# Antibody Fv variants against 4-amino-4-deoxychorismate lyase

The target was 4-amino-4-deoxychorismate lyase from Cytophagales.

Target sequence: MSQLIETIRVQKGEFYHLSYHEQRMQRVWKGLFNISPPWSLQEVLSKTSVPLNGLYKCRLTYDTKVKDVAFEPYEPRRVGSLKMIYNDTISYDHKFKDRTVLNELFSQRGDKDDVLIIKNKLVTDTSYANILFRKGSEWFTPSSCLLQGTTRQRLIDEKKIKVEEISVDMITSFESFRIINSMLLDEAPEITVGHIIN

Starting Fv, numbered sequentially along each chain: VH: QVQLQESGPGLVEPSGTLSLTCAVSGGSISGRYEWTWVRQTPGTGLEWIGEILNEELPYYNPSLKSRVTISVDKSKNQFSLKLSSVIAADTAAYYCARINGIVYRIDYWGQGTLVTVSS VL: DIQMTQSPSSLSASVGDRVSITCRASQNIEHYLNWYQQKPGKAPKLLINAAKKRPSGVPSRVSGSGSGTDFTLTISSLQSEDFATYYCQQDEDDPWTFGQGTKVEIK

Predicted structure:
């Protein structure tokens, strides 16, 4: 049975955006187990000793059972450059604990900070984040993302970003990019698209 | 308090079907728990047979999968084990149990029932 | 299947003794290891989960250690109620598998 991960931001003892993590879990349960989850994140997390000071990554590992809840101090890592990597066969529709395929692509980054995965000529994700592109005052995210990230969905719902089909050829028509995930939220630096390297 | 009690025939003929029922009291069988069967023999020790989640999603030990069925009878608040084509090696104490998926452990066991496959 | 090997198969000990039981997994199971105690005619009872965690009601003299492939259950000062058979069990992957047991007998 495949194991899944939820990575939840914890700051000063507070869990961030739990409803979006609940929604992603419901998609996993419907897609992989064909039933609704029998427990909630709130129930699971209420039984943990939450670190009250600082910034932590809460990692929930689960299949039909909660396998582990771990808290790790989180220090944001800066990503300022991306290496484009082409892969037409990758699939990562759920946040699986097994990241072998993503780790193999990440290892091809060379001297860049991460990879930008291109599938069937369309922009998808980095190895661990969704991506946003800016044109003027507007922000866009690829419709062809590999993983439906919780921050991605929240920003769509808040009408802060627009979903668009973004081909590899369109990258230079944007001014900048920003990576997003549950830990970075939308707070990562804005980087010019010239730092996305073929 | 949740209590679990196995019942069924203690003697089964070779090639027959072992059929056990676990009655659940002090709680509902429907909902968020998994319901499991474990057996114990002097020769093989403890062996997980399988489990069922939400009366719909069974998982079986591959060694027994071709012969085993676990099912839920929600109206009687019971779950059951059927093991077909039994042999002498299926002689064991059979336990039903509940798995709490939130804390990832068995939290209630039945008392166990001995089933003998007569030769 | 993940094979679980316990050592020793049996031991004799007296009240007050310190005993250790080891369990080796055939592959890395991280911390996904449980220890059970079973007395004659009774169902197994969970003593340790996640290699080291002691459920409420389990006395502090019982402890677990290890990770990866090698695990140890230790009872620091045996009491009369500790004479039983002990099993390790992995829950990292299906099927769940158990060690063959260690019988702790009164000397």
């Amino acid at each position: 049975m495949s194991q899944l991960i939820e990575t939840i931001r914890v700051q000063k003892g507070e869990f961030y955006h739990l409803s979006y993590h609940e929604q992603r879990m419901q998609r996993v349960w419907k897609g992989l187990f064909n039933i609704s989850p029998p427990w909630s994140l709130q129930e699971v997390l209420s039984k943990t000793s939450v670190p009250l000071n600082g910034l932590y990554k809460c990692r929930l590992t689960y299949d039909t059972k909660v396998k582990d809840v771990a808290f790790e101090p989180y220090e944001p890592r800066r990503v300022g450059s991306l290496k484009m990597i082409y892969n037409d066969t990758i699939s990562y529709d759920h946040k699986f604990k097994d990241r072998t395929v993503l780790n193999e692509l990440f290892s091809q980054r060379g001297d860049k900070d991460d990879v930008l995965i291109i599938k069937n000529k369309l922009v998808t994700d980095t190895s661990y984040a969704n991506i946003l592109f800016r044109k003027g005052s507007e922000w866009f995210t690829p419709s062809s993302c590999l993983l439906q990230g919780t921050t991605r969905q929240r920003l769509i719902d808040e009408k802060k970003i627009k979903v668009e089909e973004i081909s590899v050829d369109m990258i230079t028509s944007f001014e900048s990019f920003r990576i997003i995930n549950s830990m970075l939220l939308d707070e990562a630096p804005e980087i010019t698209v010239g730092h996305i390297i073929n | 308090q949740v209590q679990l009690q196995e019942s069924g025939p203690g003697l089964v003929e070779p090639s027959g079907t072992l059929s056990l029922t676990c009655a659940v009291s002090g709680g509902s069988i429907s909902g968020r728990y998994e319901w499991t069967w474990v057996r114990q023999t002097p020769g093989t020790g403890l062996e997980w047979i399988g489990e069922i989640l939400n009366e719909e999603l069974p998982y079986y030990n591959p060694s027994l999968k071709s012969r085993v069925t676990i099912s839920v009878d929600k109206s009687k608040n019971q779950f059951s084990l059927k093991l077909s084509s039994v042999i002498a090696a299926d002689t064991a104490a059979y336990y039903c149990a509940r798995i709490n998926g939130i804390v990832y452990r068995i939290d209630y066991w039945g008392q166990g029932t001995l089933v003998t496959v007569s030769s | 299947d993940i094979q679980m090997t316990q050592s020793p198969s049996s031991l004799s000990a007296s009240v007050g003794d310190r005993v250790s039981i080891t369990c080796r997994a055939s592959q890395n199971i991280e911390h996904y290891l449980n220890w059970y105690q079973q007395k004659p005619g009774k169902a197994p009872k969970l003593l340790i989960n996640a290699a080291k965690k002691r459920p409420s009601g389990v006395p502090s003299r019982v402890s677990g250690s290890g990770s990866g492939t090698d695990f140890t259950l230790t009872i620091s000062s045996l009491q009369s109620e500790d004479f039983a058979t002990y099993y390790c069990q992995q829950d990292e992957d299906d099927p769940w598998t158990f060690g063959q047991g260690t019988k702790v007998e009164i000397k």

All structures and binding effects here were computed, and none was measured.

## VH Glu34→Ala + Tyr59→Phe

VH Glu34 hydrogen-bonded to target Thr64 and formed a salt bridge with Lys65, while VH Tyr59 lay against target Met1 and Thr64. This variant was predicted to engage the target far less strongly than the template, the starting Fv. It had no reliable binding pose. Losing the lysine's charge partner seemed the likelier cause, though neither change was tested alone.

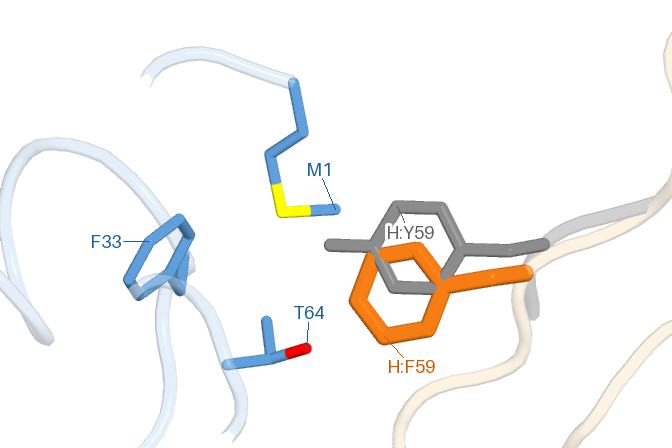
VH Tyr59→Phe near target Met1, Phe33 and Thr64, with the old side chain gray, the new one orange and target residues blue. In every panel, a dashed line is a polar contact in that particular model; a bond that most other predictions lack is treated as absent in the text.

## VH Arg105→Leu

VH Arg105, in CDR-H3, had no lasting contact with the target. The computed call was that binding went sharply down. No dependable pose emerged, and the contacts did not explain why. The arginine may have supported the loop's shape.

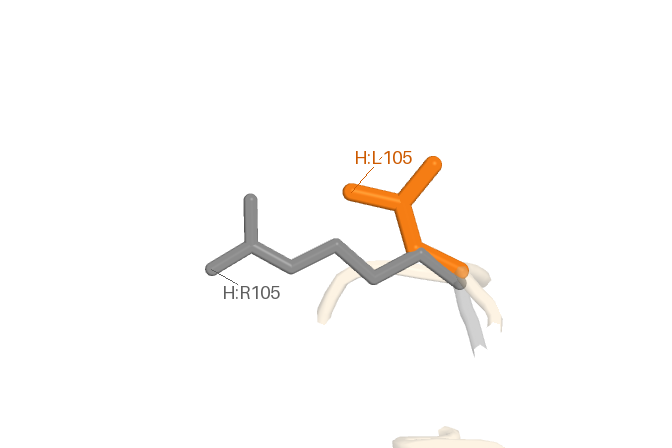
VH Arg105→Leu, with no target residue close enough to draw.

## VH Tyr59→Glu + VL Glu30→Ile

VH Tyr59 rested on target Met1 and Thr64, and VL Glu30 paired with target Lys97. In the prediction, binding deteriorated badly. The Fv's placement became uncertain. Putting a charge against methionine and removing a salt bridge could each have hurt.

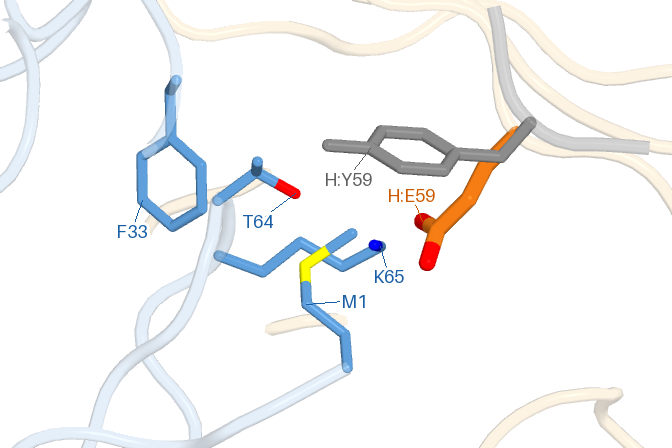
VH Tyr59→Glu beside target Met1, Phe33, Thr64 and Lys65.

## VH Gly31→Glu + Leu57→Ile + Ile99→Val

VH Gly31 had no regular partner, VH Leu57 touched target Ile35, and VH Ile99 touched target Lys65. My summary of the predicted binding would be "much worse". Without a trustworthy pose, I could not separate the added charge from the two reshaped hydrophobic side chains.

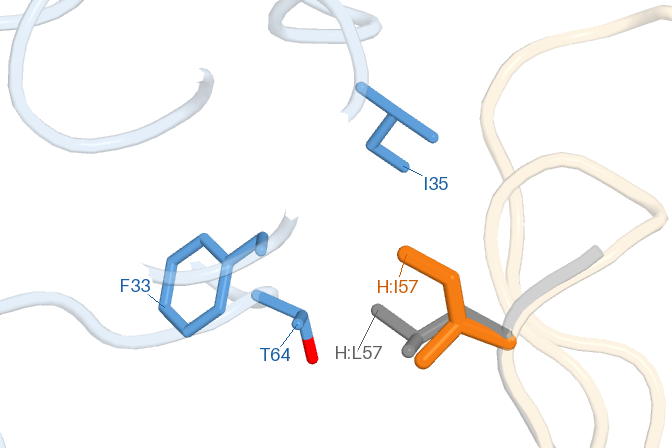
VH Leu57→Ile, overlaid on the template's pose, with target Phe33, Ile35 and Thr64.

## VH Arg32→Trp + VH Tyr104→Trp + VL Tyr32→Gln

VH Arg32 contacted target Pro38 and formed a salt bridge with Glu43. VH Tyr104 leaned on target Lys65 and Lys67, hydrogen-bonding to the latter, which VL Tyr32 also touched. These changes made the Fv far inferior to the template in expected binding. The model found no convincing pose, perhaps because an ion pair vanished while both supports for target Lys67 were altered.

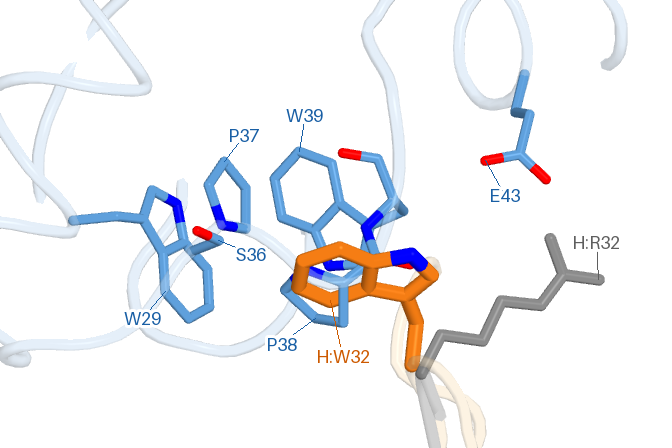
VH Arg32→Trp, overlaid on the template's pose, with target Trp29, Ser36, Pro37, Pro38, Trp39 and Glu43.

## VH Leu53→Tyr + Leu57→Gly

In CDR-H2, VH Leu53 nestled among target Trp29, Ile35, Pro38 and Thr64, and VH Leu57 also met Ile35. Modeling suggested that this pair greatly loosened binding. No pose was well supported. Tyrosine may have crowded the hydrophobic patch, while glycine left no side chain to cover it.

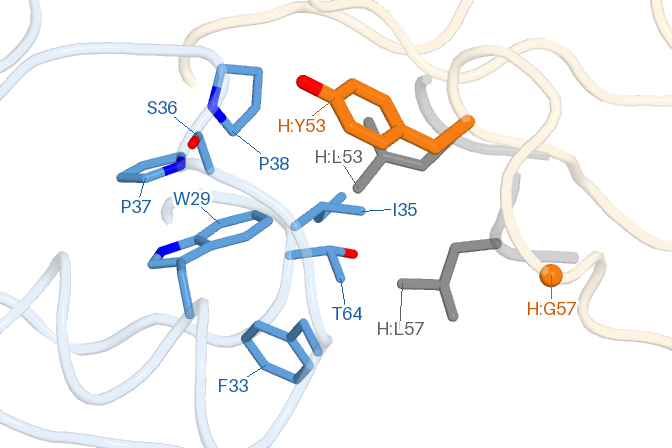
VH Leu53→Tyr + Leu57→Gly, overlaid on the template's pose, with target Trp29, Phe33, Ile35, Ser36, Pro37, Pro38 and Thr64.

## VH Ile102→Val + VL His31→Pro

VH Ile102 sat against target Trp39, Glu43, Val44 and Lys47, whereas VL His31 only grazed target Asp68. The variant was predicted to engage the target much more weakly than the template. Its pose was unresolved. Valine might have underfilled the site, or proline might have distorted CDR-L1.

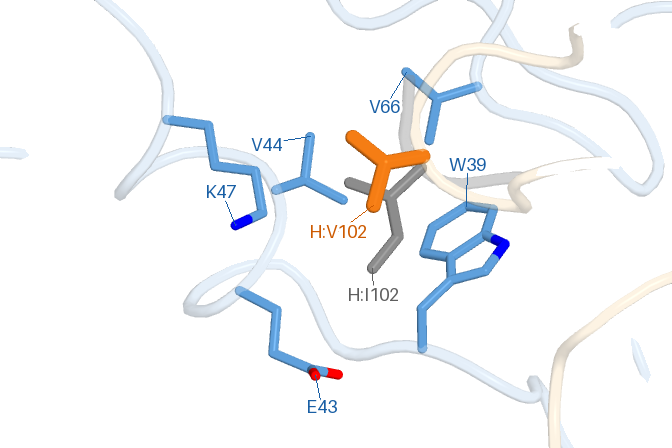
VH Ile102→Val, overlaid on the template's pose, with target Trp39, Glu43, Val44, Lys47 and Val66.

## VH Gly101→Leu

VH Gly101, in CDR-H3, made a backbone-to-backbone hydrogen bond with target Val66. Here the computed call was that binding went up substantially, and this variant became the template.

Leucine kept that bond and added packing against target Trp39 and Lys65. It probably filled space that glycine had left empty, between an aromatic ring and the lysine's hydrocarbon stem. That apparently outweighed the contacts lost between VH Arg32, Leu53 and Tyr59 and target Pro38, Trp29 and Thr64, respectively.

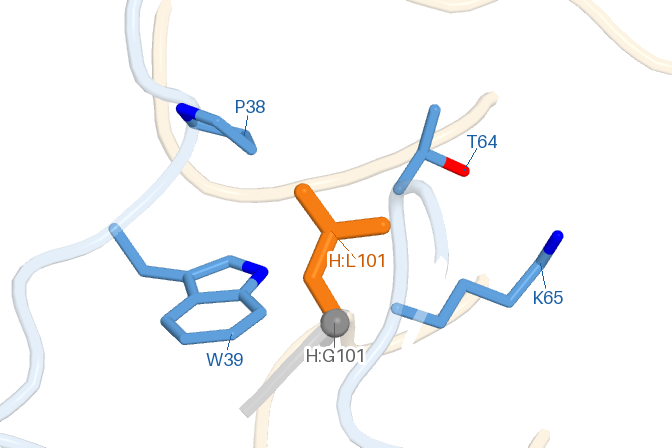
VH Gly101→Leu with target Pro38, Trp39, Thr64 and Lys65.

## VH Tyr104→Asn + VL His31→Lys

VH Tyr104 contacted target Lys65 and hydrogen-bonded to Lys67, and VL His31 now rested against target Asp68. Predicted binding improved, so both changes entered the template.

VH Asn104 retained only the target Lys65 contact, while VL Lys31 formed a salt bridge with target Asp68. Elsewhere, VH Leu53 regained target Trp29, and VH Leu57 moved from target Ile35 to Phe33. The charge pair or this repacking may have helped, but neither change was isolated.

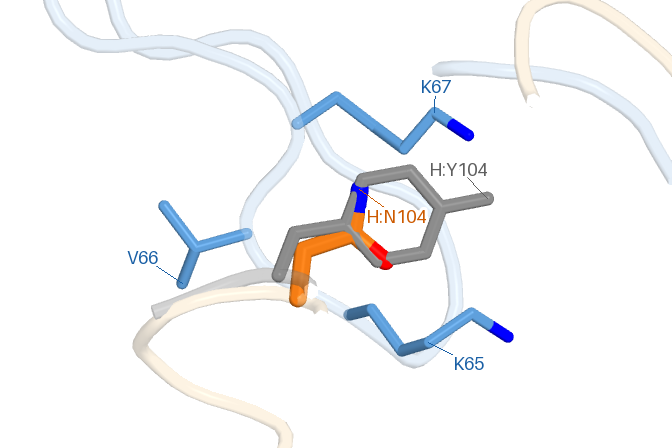
VH Tyr104→Asn with target Lys65, Val66 and Lys67.

## VH Leu53→Phe + Tyr59→Phe

VH Leu53 touched target Trp29, Ile35 and Thr64, and VH Tyr59 touched only target Met1. I would sum up the modeled binding as "far worse".

VH Phe53 added target Pro38 and VH Phe59 added target Thr64, so the contacts did not explain the drop. Both variants with a ring at VH 53 had fared poorly, hinting that leucine's shape fitted better.

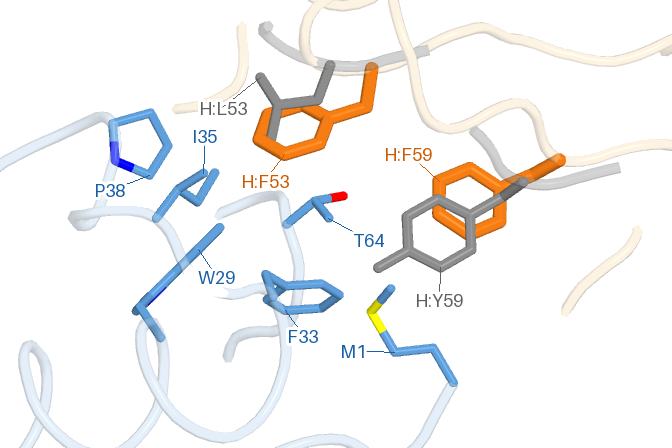
VH Leu53→Phe + Tyr59→Phe with target Met1, Trp29, Phe33, Ile35, Pro38 and Thr64.

## VH Leu57→Val

VH Leu57 lay against target Phe33. The change left the Fv inferior to the template in predicted binding.

Valine merely brushed target Asn34, and VH Leu53 and Leu101 lost target Trp29 and Pro38, respectively. The shorter side chain presumably could not reach the phenylalanine, unsettling nearby packing.

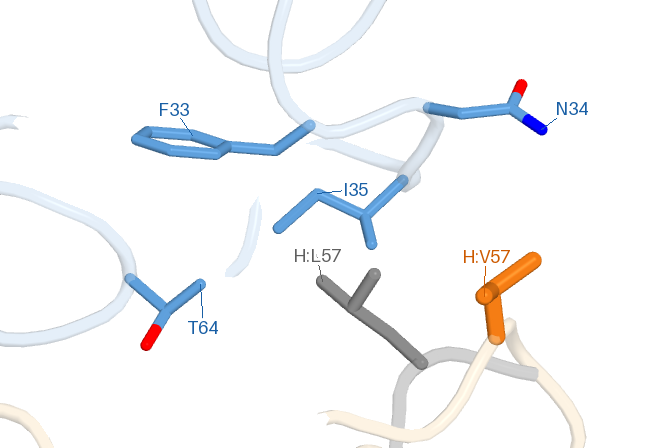
VH Leu57→Val with target Phe33, Asn34, Ile35 and Thr64.

## VH Gly31→Arg + Tyr59→Phe + Val103→Glu

Neither VH Gly31 nor VH Val103 made consistent contact, while VH Tyr59 touched target Met1. The modeled complex suggested tighter binding, and all three changes joined the template.

VH Arg31 hydrogen-bonded to the backbone of target Ser36 and Pro37, a natural role for a long side chain rich in donors. VH Phe59 covered target Met1 and Thr64, and VH Glu103 had no steady partner. The new bonds plausibly helped, though credit could not be divided. Since VH Phe59 was tolerated here, its companion changes looked more responsible for the earlier losses.

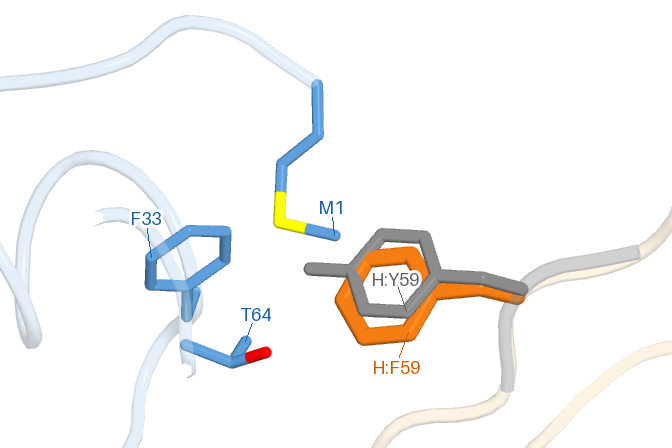
VH Tyr59→Phe with target Met1, Phe33 and Thr64.

## VH Leu101→Pro + VL Lys31→Gln

VH Leu101 contacted target Pro38, Trp39 and Lys65 and bonded to the Val66 backbone, while VL Lys31 paired with target Asp68. The variant was predicted to engage the target about as strongly as the template, which was retained.

Proline kept all those interactions except the one with target Pro38, and glutamine just skimmed target Lys67 and Asp68. A compact nonpolar residue seemed sufficient at VH 101 and the salt bridge dispensable, unless the effects offset each other.

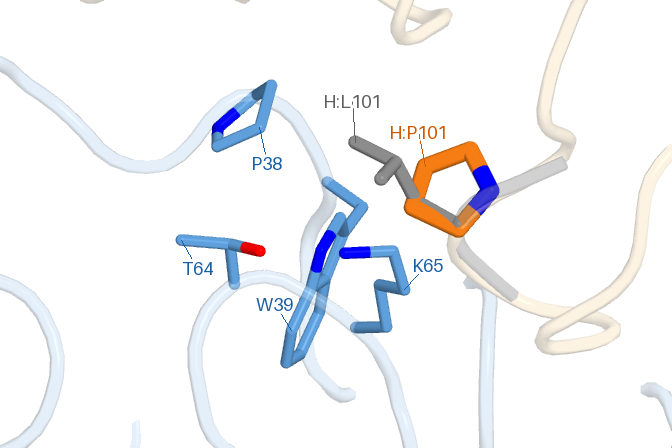
VH Leu101→Pro with target Pro38, Trp39, Thr64 and Lys65.

## VH Glu56→Leu

VH Glu56 touched target Ile35. The computed call was that binding stayed roughly flat, and the template kept its glutamate. Leucine found no stable contact, suggesting that this position contributed little.

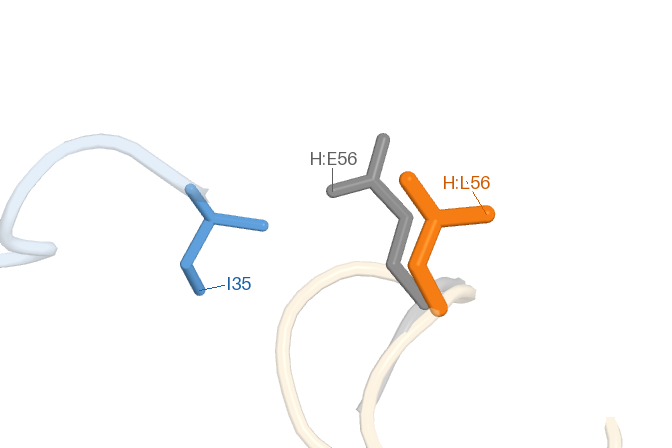
VH Glu56→Leu with target Ile35.

## VH Arg31→Tyr + Arg32→Ala + Ile99→Thr

VH Arg31 bonded to the backbone of target Ser36 and Pro37, VH Arg32 paired with target Glu43, and VH Ile99 touched target Lys65. Expected binding deteriorated severely.

VH Tyr31 met target Glu43, VH Ala32 met target Lys47, and VH Thr99 lost contact. Those new contacts probably could not replace the hydrogen bonds, salt bridge and packing lost together.

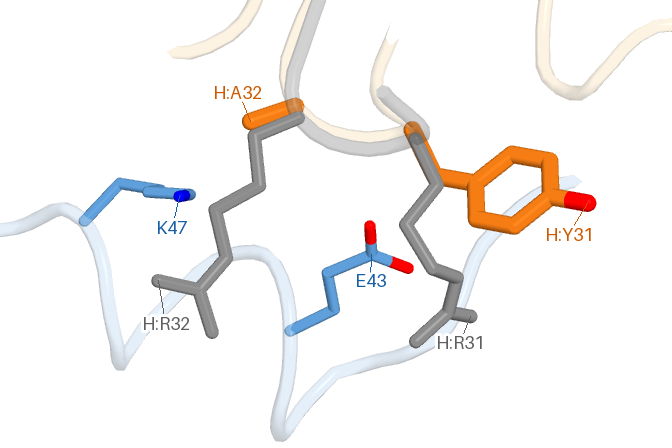
VH Arg31→Tyr + Arg32→Ala, with the template overlaid on the new pose, near target Glu43 and Lys47.

## The best design and what the target favored

The best design carried VH Gly31→Arg + Tyr59→Phe + Gly101→Leu + Val103→Glu + Tyr104→Asn, together with VL His31→Lys. It was predicted to bind far better than the starting Fv, with a confidently modeled interface.

Final Fv: VH: QVQLQESGPGLVEPSGTLSLTCAVSGGSISRRYEWTWVRQTPGTGLEWIGEILNEELPFYNPSLKSRVTISVDKSKNQFSLKLSSVIAADTAAYYCARINLIENRIDYWGQGTLVTVSS VL: DIQMTQSPSSLSASVGDRVSITCRASQNIEKYLNWYQQKPGKAPKLLINAAKKRPSGVPSRVSGSGSGTDFTLTISSLQSEDFATYYCQQDEDDPWTFGQGTKVEIK

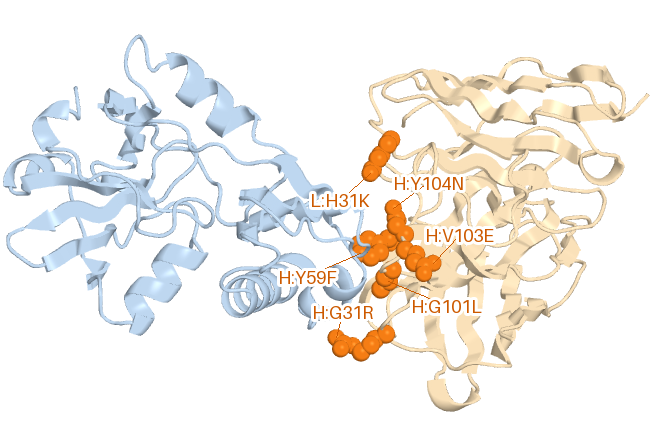
The final complex, with the target pale blue, the Fv pale orange and the changed side chains as orange spheres.

The predictions favored nonpolar packing around target Trp39 and Lys65, from leucine or possibly proline at VH 101, flanked by VH Ile99 and Ile102. On the target's Trp29, Phe33 and Ile35 patch, they favored leucines at VH 53 and 57, with an aromatic at VH 59 against target Met1.

The preferred design also matched charges: VH Glu34 and Glu51 with target Lys65, VH Arg32 with target Glu43, and VL Glu30 with target Lys97. VH Arg31 supplied hydrogen bonds to the target backbone, while VH 56 and VL Lys31 looked more negotiable.

The clearest things to avoid, each tested alone, were glycine at VH 101, valine at VH 57 and leucine in place of VH Arg105. Combined changes also argued, less firmly, against rings at VH 53, shortening VH Ile99 or Ile102, and removing the charges at VH 32, VH 34 or VL 30.